The binder covers a patch of strands and adjoining loops on a multiubiquitin domain-containing protein from the Burkholderia cepacia complex. This surface is rich in aspartate and glutamate, with neutral polar and a few hydrophobic side chains among them.

Target sequence: MNQTGTEAAETLRPEQHKVYVNTEEKIVEGKFLAFQEVVKLAFPDGPFGDRIVYSVLYHYEHETQEYTLDKGQKVEVRNGMVFDVDNADRS

Starting minibinder, 91 residues: SLERLAETPRFRGLRFAARRAEREAERRRREGEPEPTPSERRLKGNVVERSRKIARHYGIDPREAERVIEEARGDAMDLYRRLLRLVARNQ

The two are predicted to dock like this:
């Protein structure tokens, strides 16, 4: 019996997604991205803290509708999502 | 084409950043503030930095990218449009 060799696993697993954060390509894992995770992807070195306010906007691939991801929330990840993260300062 | 390039995740993300900077500038004008706020300066700086990264991604001569940045004179949406055209010509 000729067993067809199982091909090597794909480079992107089903739980892995390609998204863009502040124009940079990122590979993320899991069904959801929390607000804090998106901020960390955008600004790995911070600054972080109670006095630092970030805002997160996103849209899905091929859509024009903009959405806000609020602090303490998470969003279901889809390939091609585009996130814009900014340090919102109301000084 | 300009249309195809504008729909790429990188340019969609740059437009996001540029629109945020535009909204902040509009708020400043509406509220009568005579000087750019720290938020406006930061948002514009974000667009400039992201524009440089996008230009590098598409192989644009850094000197041409800086010329486009200078020509935009701190207008974030104008920078987005100029960079989009520059990259489209380089395709």
């Amino acid at each position: 019996m000729n067993q067809t060799g199982t091909e090597a696993a794909e480079t992107l697993r089903p739980e892995q997604h390609k998204v863009y954060v502040n124009t940079e390509e990122k590979i993320v894992e899991g069904k959801f991205l929390a607000f804090q995770e998106v901020v960390k992807l955008a600004f790995p070195d911070g600054p972080f803290g109670d006095r630092i306010v970030y805002s997160v906007l996103y849209h899905y691939e091929h859509e024009t509708q903009e959405y806000t991801l609020d602090k303490g929330q998470k969003v279901e990840v889809r390939n091609g999502m585009v996130f814009d993260v900014d340090n919102a300062d109301r000084s | 084409s300009l249309e195809r390039l504008a729909e790429t995740p990188r340019f969609r993300g740059l437009r996001f950043a540029a629109r945020r900077a535009e909204r902040e500038a509009e708020r400043r004008r509406r509220e009568g503030e005579p000087e750019p706020t720290p938020s406006e300066r930061r948002l514009k700086g974000n667009v400039v930095e992201r524009s440089r990264k996008i230009a590098r991604h598409y192989g644009i001569d850094p000197r041409e990218a800086e010329r486009v940045i200078e020509e935009a004179r701190g207008d974030a949406m104008d920078l987005y449009r100029r960079l989009l055209r520059l990259v489209a010509r380089n395709q």

Two binder helices meet the patch. On helix 2, P9 rests on target Y20, R12 and F16 lie against target H59, and R20 pairs with target D84. On helix 3, R42 and N46 reach target N87 and D86 respectively, while R50 forms a salt bridge with target D84 and K53 forms one with target E24.

All structures and binding outcomes here are computed predictions, not laboratory measurements. Each candidate mutates the best design so far, the incumbent, and is judged against it.

## Candidate 1: N46R

N46R, on helix 3, is predicted to be beneficial and gives a new incumbent. The asparagine offers a hydrogen bond to target D86. Arginine lies against D86, forms a salt bridge with it, and hydrogen-bonds to the side chain and backbone of target N87. Its positive charge and longer reach probably suit this acidic spot, although binder R20 stops touching D86.

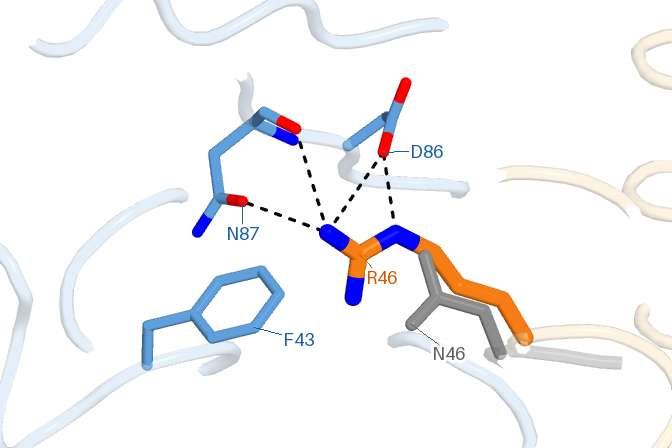
N46R near target F43, D86 and N87, with the old side chain gray, the new one orange and target residues blue. Throughout, dashed lines are the polar contacts of just the one model drawn; some don't hold up in repeat predictions, and the text doesn't count them.

## Candidate 2: G13R

With G13R, on helix 2, predicted binding is much weaker, so glycine stays. It only grazes target T23, V82 and D84, and the mutant cannot be placed reliably on the target. Glycine has no side chain, and there may simply be no room for a large one, even with an acid nearby.

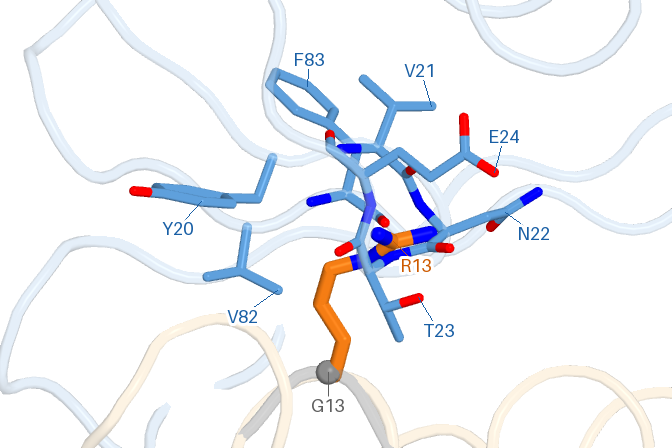
G13R laid onto the incumbent's pose, with target Y20, V21, N22, T23, E24, V82 and F83.

## Candidate 3: P9H and R46W

Together, P9H and R46W are predicted to be strongly deleterious, and neither is kept. They replace the helix 2 proline resting on target Y20 and the helix 3 arginine paired with target D86. No trustworthy bound structure emerges. Losing the charge is a plausible cause, but either mutation could be responsible.

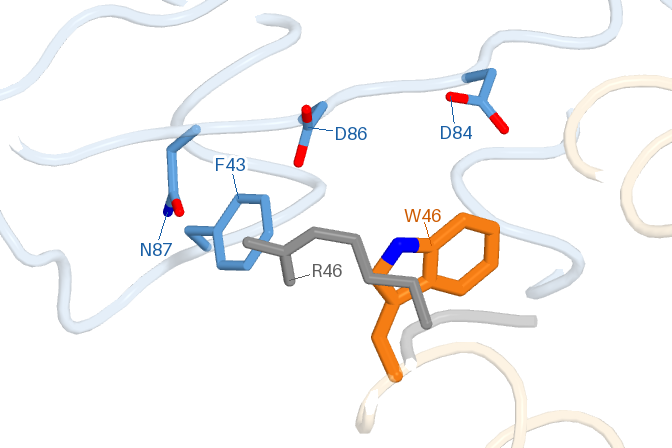
R46W superimposed on the incumbent's pose, with target F43, D84, D86 and N87.

## Candidate 4: R50K

Predicted binding is stronger with R50K, which is carried forward. At this helix 3 position, arginine and lysine both lie against target N22 and T23 and form a salt bridge with target D84. The contacts therefore do not explain the gain, though lysine's smaller charged tip may fit more easily.

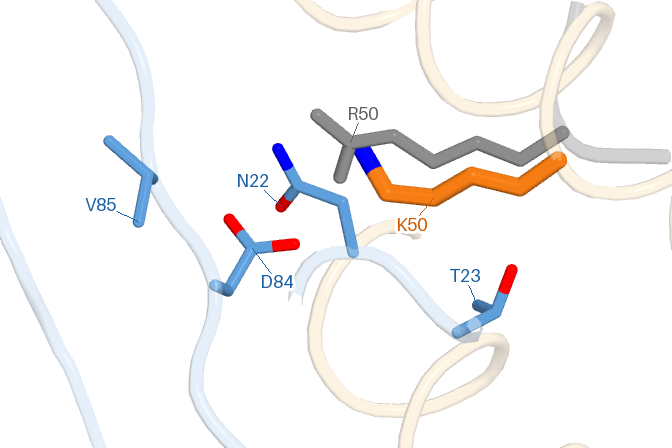
R50K beside target N22, T23, D84 and V85.

## Candidate 5: R42Q

R42Q, on helix 3, makes predicted binding much weaker and is dropped. Arginine lies along target D86, N87 and A88, pairing with D86 and hydrogen-bonding to the N87 backbone. The neutral glutamine manages only a hydrogen bond to N87. Binder R46 also trades its hydrogen bonds to N87 for contact with target F43, and binder I54 leaves target T23, so the cost may be spread along the helix.

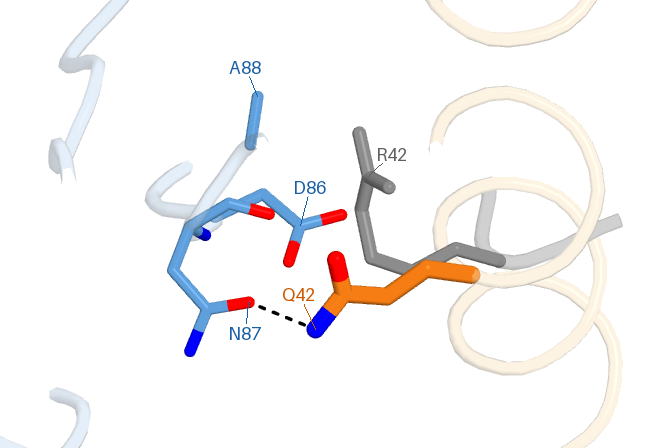
R42Q beside target D86, N87 and A88.

## Candidate 6: K53R

K53R, on helix 3, is predicted to be strongly beneficial, and this candidate becomes the incumbent. Lysine's salt bridge with target E24 gives way to a hydrogen bond from arginine to the backbone of target N22.

Helix 2 contacts change too. Binder R10 gains a hydrogen bond to the target T23 backbone, binder R20 pairs with target E66, and binder F16 leaves target L57, Y58 and D84 while gaining T64. The benefit may come from this wider resettling more than from the local exchange.

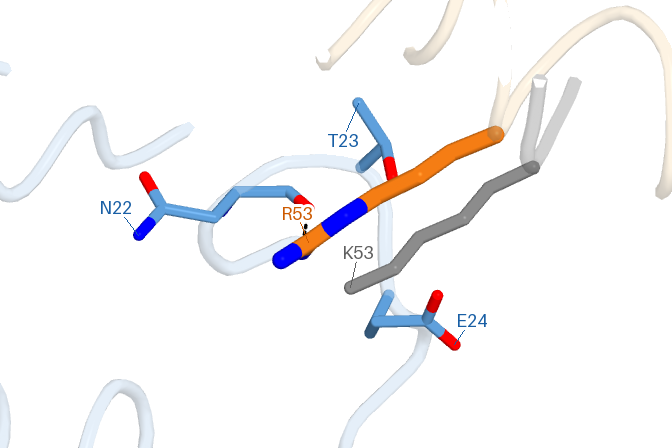
K53R beside target N22, T23 and E24.

## Candidate 7: F16A

Predicted binding is far weaker with F16A, and the incumbent stands. The phenylalanine on helix 2 sits against target H59, T64 and E66, whereas alanine just brushes E66. The ring probably supplies a broad packing surface that a methyl group cannot replace.

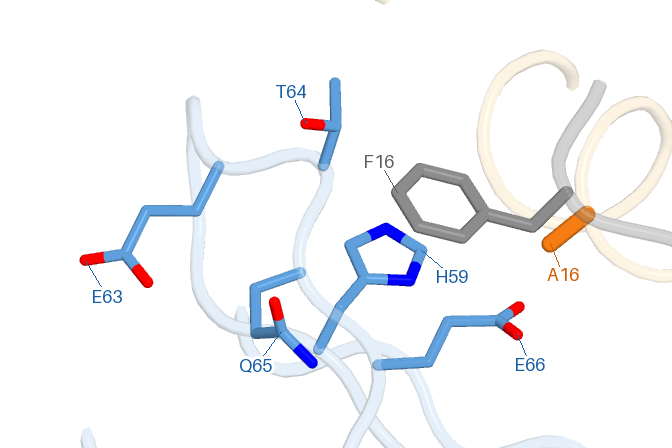
F16A with target H59, E63, T64, Q65 and E66.

## Candidate 8: A76P

A76P is predicted to be neutral and is not adopted. The position lies on helix 5, where neither residue makes lasting contact with the target. Proline often disrupts helices, so an unchanged binding prediction says little about the binder's own stability.

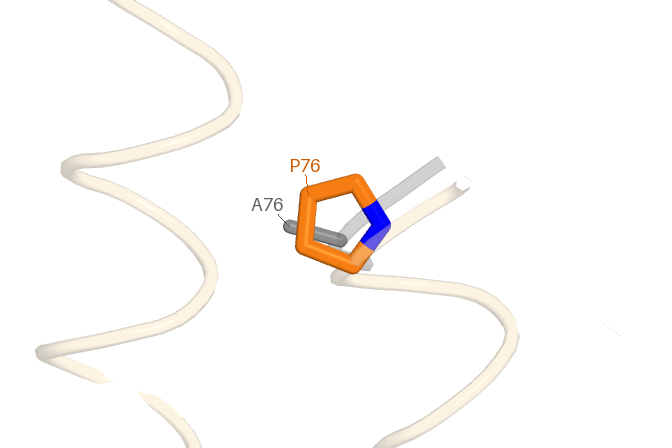
A76P, with no target residue near enough to draw.

## Candidate 9: A6L and F16Y

Combining A6L with F16Y gives much weaker predicted binding, and both are discarded. Binder A6, on helix 1, has no persistent target contact, while binder F16 touches target H59, T64 and E66. The mutant's placement is uncertain. Tyrosine's added hydroxyl might crowd the site, or leucine might disturb the binder's own packing, and the pair cannot distinguish these possibilities.

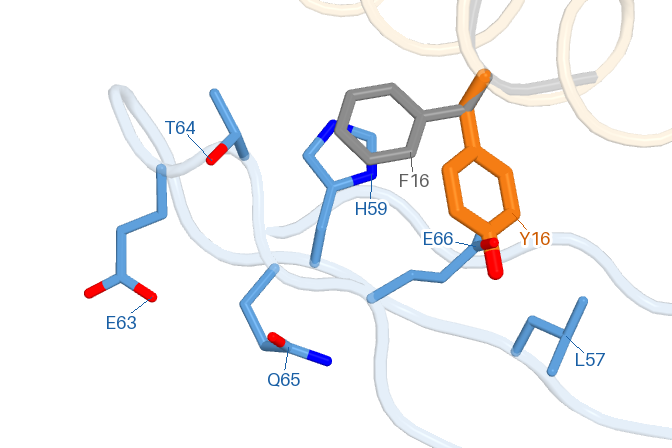
F16Y laid onto the incumbent's pose, with target L57, H59, E63, T64, Q65 and E66.

## Candidate 10: K50R

The reversion K50R is predicted to be strongly deleterious, so lysine remains. Arginine keeps the contacts with target T23 and D84 and adds packing and a hydrogen bond at target N22. Binder R20, R42 and R46 gain hydrogen bonds as well.

However, the helix 2 contacts that arrive with K53R disappear: binder R10 to the target T23 backbone, F16 to target T64, and R20 to target E66. Arginine may favor a poorer overall seating despite its extra local bonds.

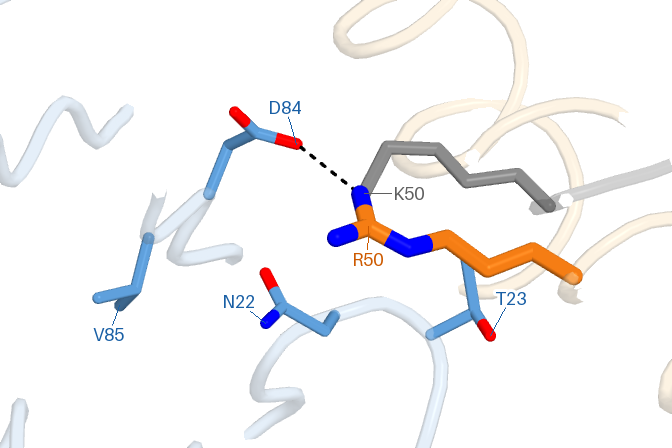
K50R beside target N22, T23, D84 and V85.

## Candidate 11: R46Y

R46Y leaves predicted binding much weaker and is rejected. The incumbent's arginine pairs with target D86 and hydrogen-bonds to the target V85 backbone; with tyrosine, no dependable complex is found. This single mutation supports the inference that position 46 favors a flexible, positive side chain over an aromatic one.

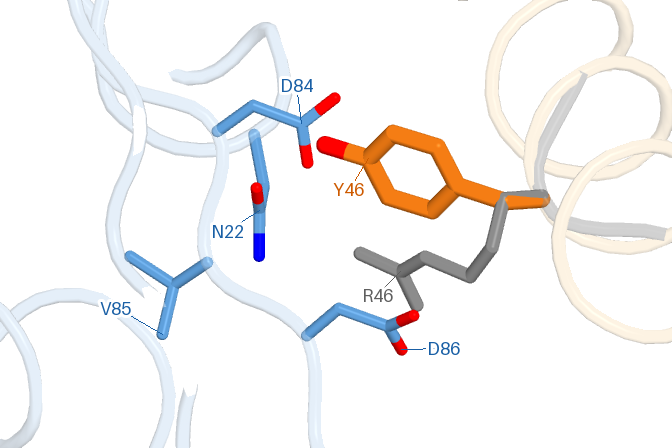
R46Y superimposed on the incumbent's pose, with target N22, D84, V85 and D86.

## Candidate 12: F16R and A17M

The neighboring helix 2 mutations F16R and A17M are predicted to be strongly deleterious as a pair, and the incumbent holds. One removes the ring lying on target H59, T64 and E66, and the other enlarges an alanine that skims target D84. Lost packing or added crowding could be at fault, but the modelled complex is too uncertain to tell.

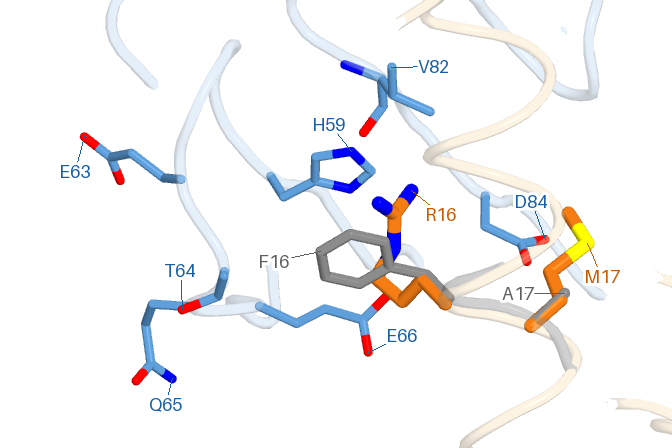
F16R and A17M laid onto the incumbent's pose, with target H59, E63, T64, Q65, E66, V82 and D84.

## Candidate 13: R42Y

With R42Y, predicted binding is far weaker, and arginine is retained. The mutation removes the charge that pairs with target D86, and the binder finds no convincing position. As with glutamine, the result suggests that the design at this stage relies on arginine here.

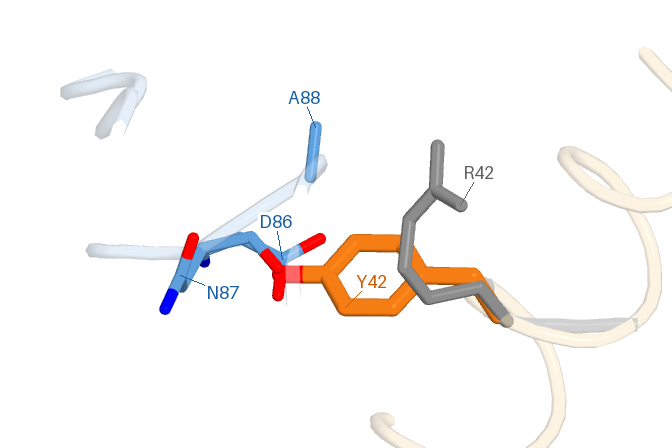
R42Y superimposed on the incumbent's pose, with target D86, N87 and A88.

## Candidate 14: K50Y

K50Y is predicted to be deleterious and is set aside. Tyrosine touches target N22 and T23 and hydrogen-bonds to N22, but lacks lysine's salt bridge with target D84. Binder R10 lets go of target Y20 and T23, and binder F16 shifts from target T64 back to L57, Y58 and D84. Charge cannot be the whole explanation, since arginine keeps the bridge and fares worse. Both replacements alter helix 2 contacts, which may be their shared cost.

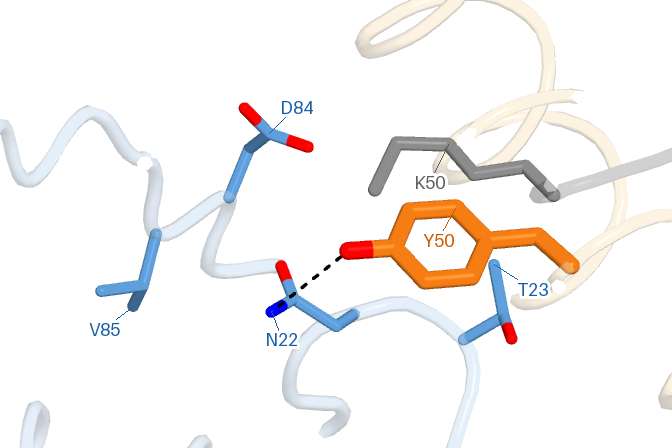
K50Y beside target N22, T23, D84 and V85.

## Candidate 15: R12S and R53M

Predicted binding is stronger with R12S and R53M together, and both enter the incumbent. On helix 2, serine preserves the hydrogen bond to target H59 but sheds arginine's packing against target H59 and E61 and its bond to the target G80 backbone. On helix 3, methionine rests on target E24 in place of arginine's bond to the target N22 backbone. Binder R42 regains its hydrogen bond to the target N87 backbone. Neither mutation is tested alone, so the credit belongs to the pair.

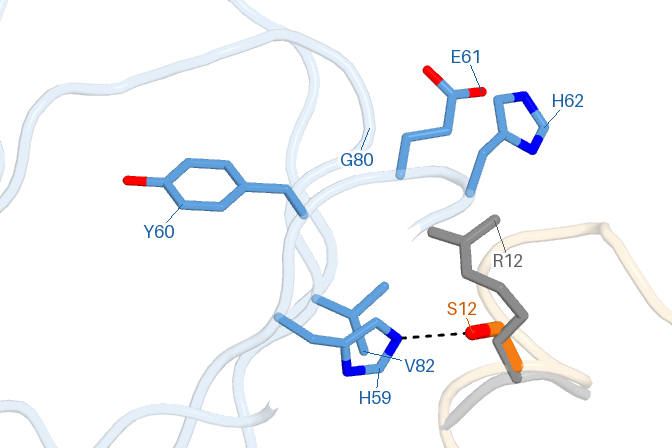
R12S with target H59, Y60, E61, H62, G80 and V82.

## Candidate 16: R42Y

On the updated incumbent, R42Y is predicted to be neutral and is not taken up. Arginine's salt bridge with target D86 and bond to the target N87 backbone are replaced by tyrosine packing against and hydrogen-bonding to D86. Binder R46 also loses its salt bridge with D86.

The same mutation is very costly in candidate 13, so the need for arginine apparently depends on the residues at binder positions 12 and 53, one or both. The contacts do not show why.

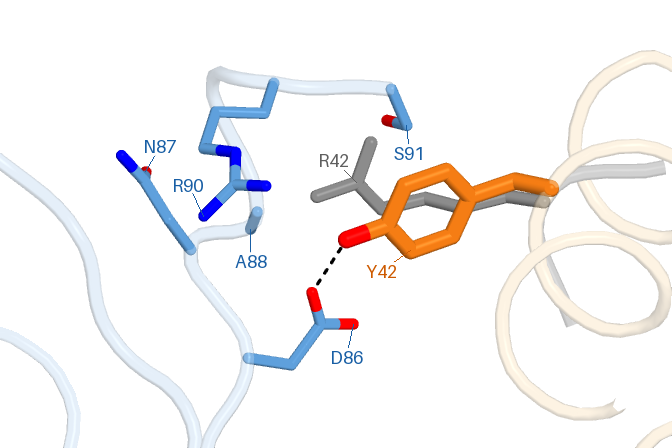
R42Y with target D86, N87, A88, R90 and S91.

## Candidate 17: R23L

R23L leaves predicted binding essentially unchanged, and the incumbent stays. This helix 2 arginine pairs with target E66 in the starting design but now hardly reaches it, and leucine makes no consistent contact. There is probably little left to lose here.

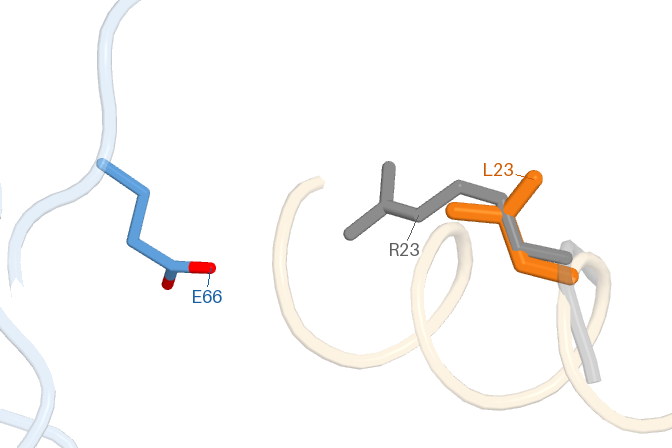
R23L near target E66.

## The resulting design

The best design overall is candidate 15, which carries R12S, N46R, R50K and K53M, the last by way of arginine. Its predicted binding is much stronger than the starting design's, and its interface is modelled with confidence.

Final sequence: SLERLAETPRFSGLRFAARRAEREAERRRREGEPEPTPSERRLKGRVVEKSRMIARHYGIDPREAERVIEEARGDAMDLYRRLLRLVARNQ

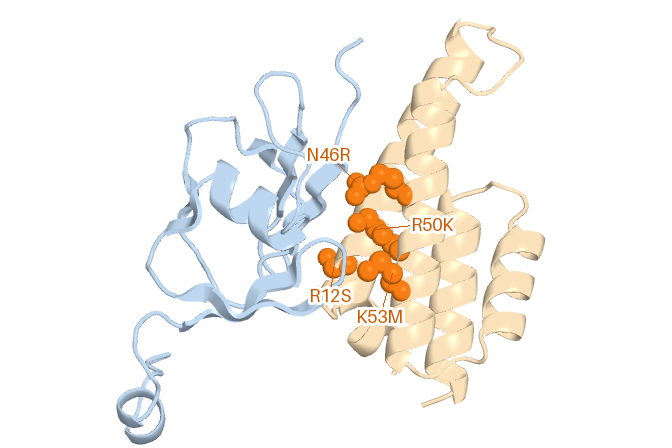
The final complex, with the target pale blue, the binder pale orange and side chains that differ from the start as orange spheres.

The predictions favor a binder that brings positive side chains to the target's acids. Binder R20 pairs with target E66 and D84, R42 with target D86, R46 with target D84 and D86, and K50 with target D84. Shape matters alongside charge: position 46 favors arginine, while position 50 prefers lysine to arginine or tyrosine. Arginine is the safest choice at 42, where tyrosine is tolerated in only one of the backgrounds tried.

Around these charges, the predictions favor phenylalanine at binder position 16, against target H59, T64 and E66, and the combination of a small polar S12 with a hydrophobic M53. Binder P9, R10 and I54 cover target Y20 and T23, although they, like R20, are never tested individually.

The changes predicted to be worth avoiding are a bulky arginine at binder position 13, loss of the ring at 16, glutamine at 42, and aromatic residues at 46 or 50.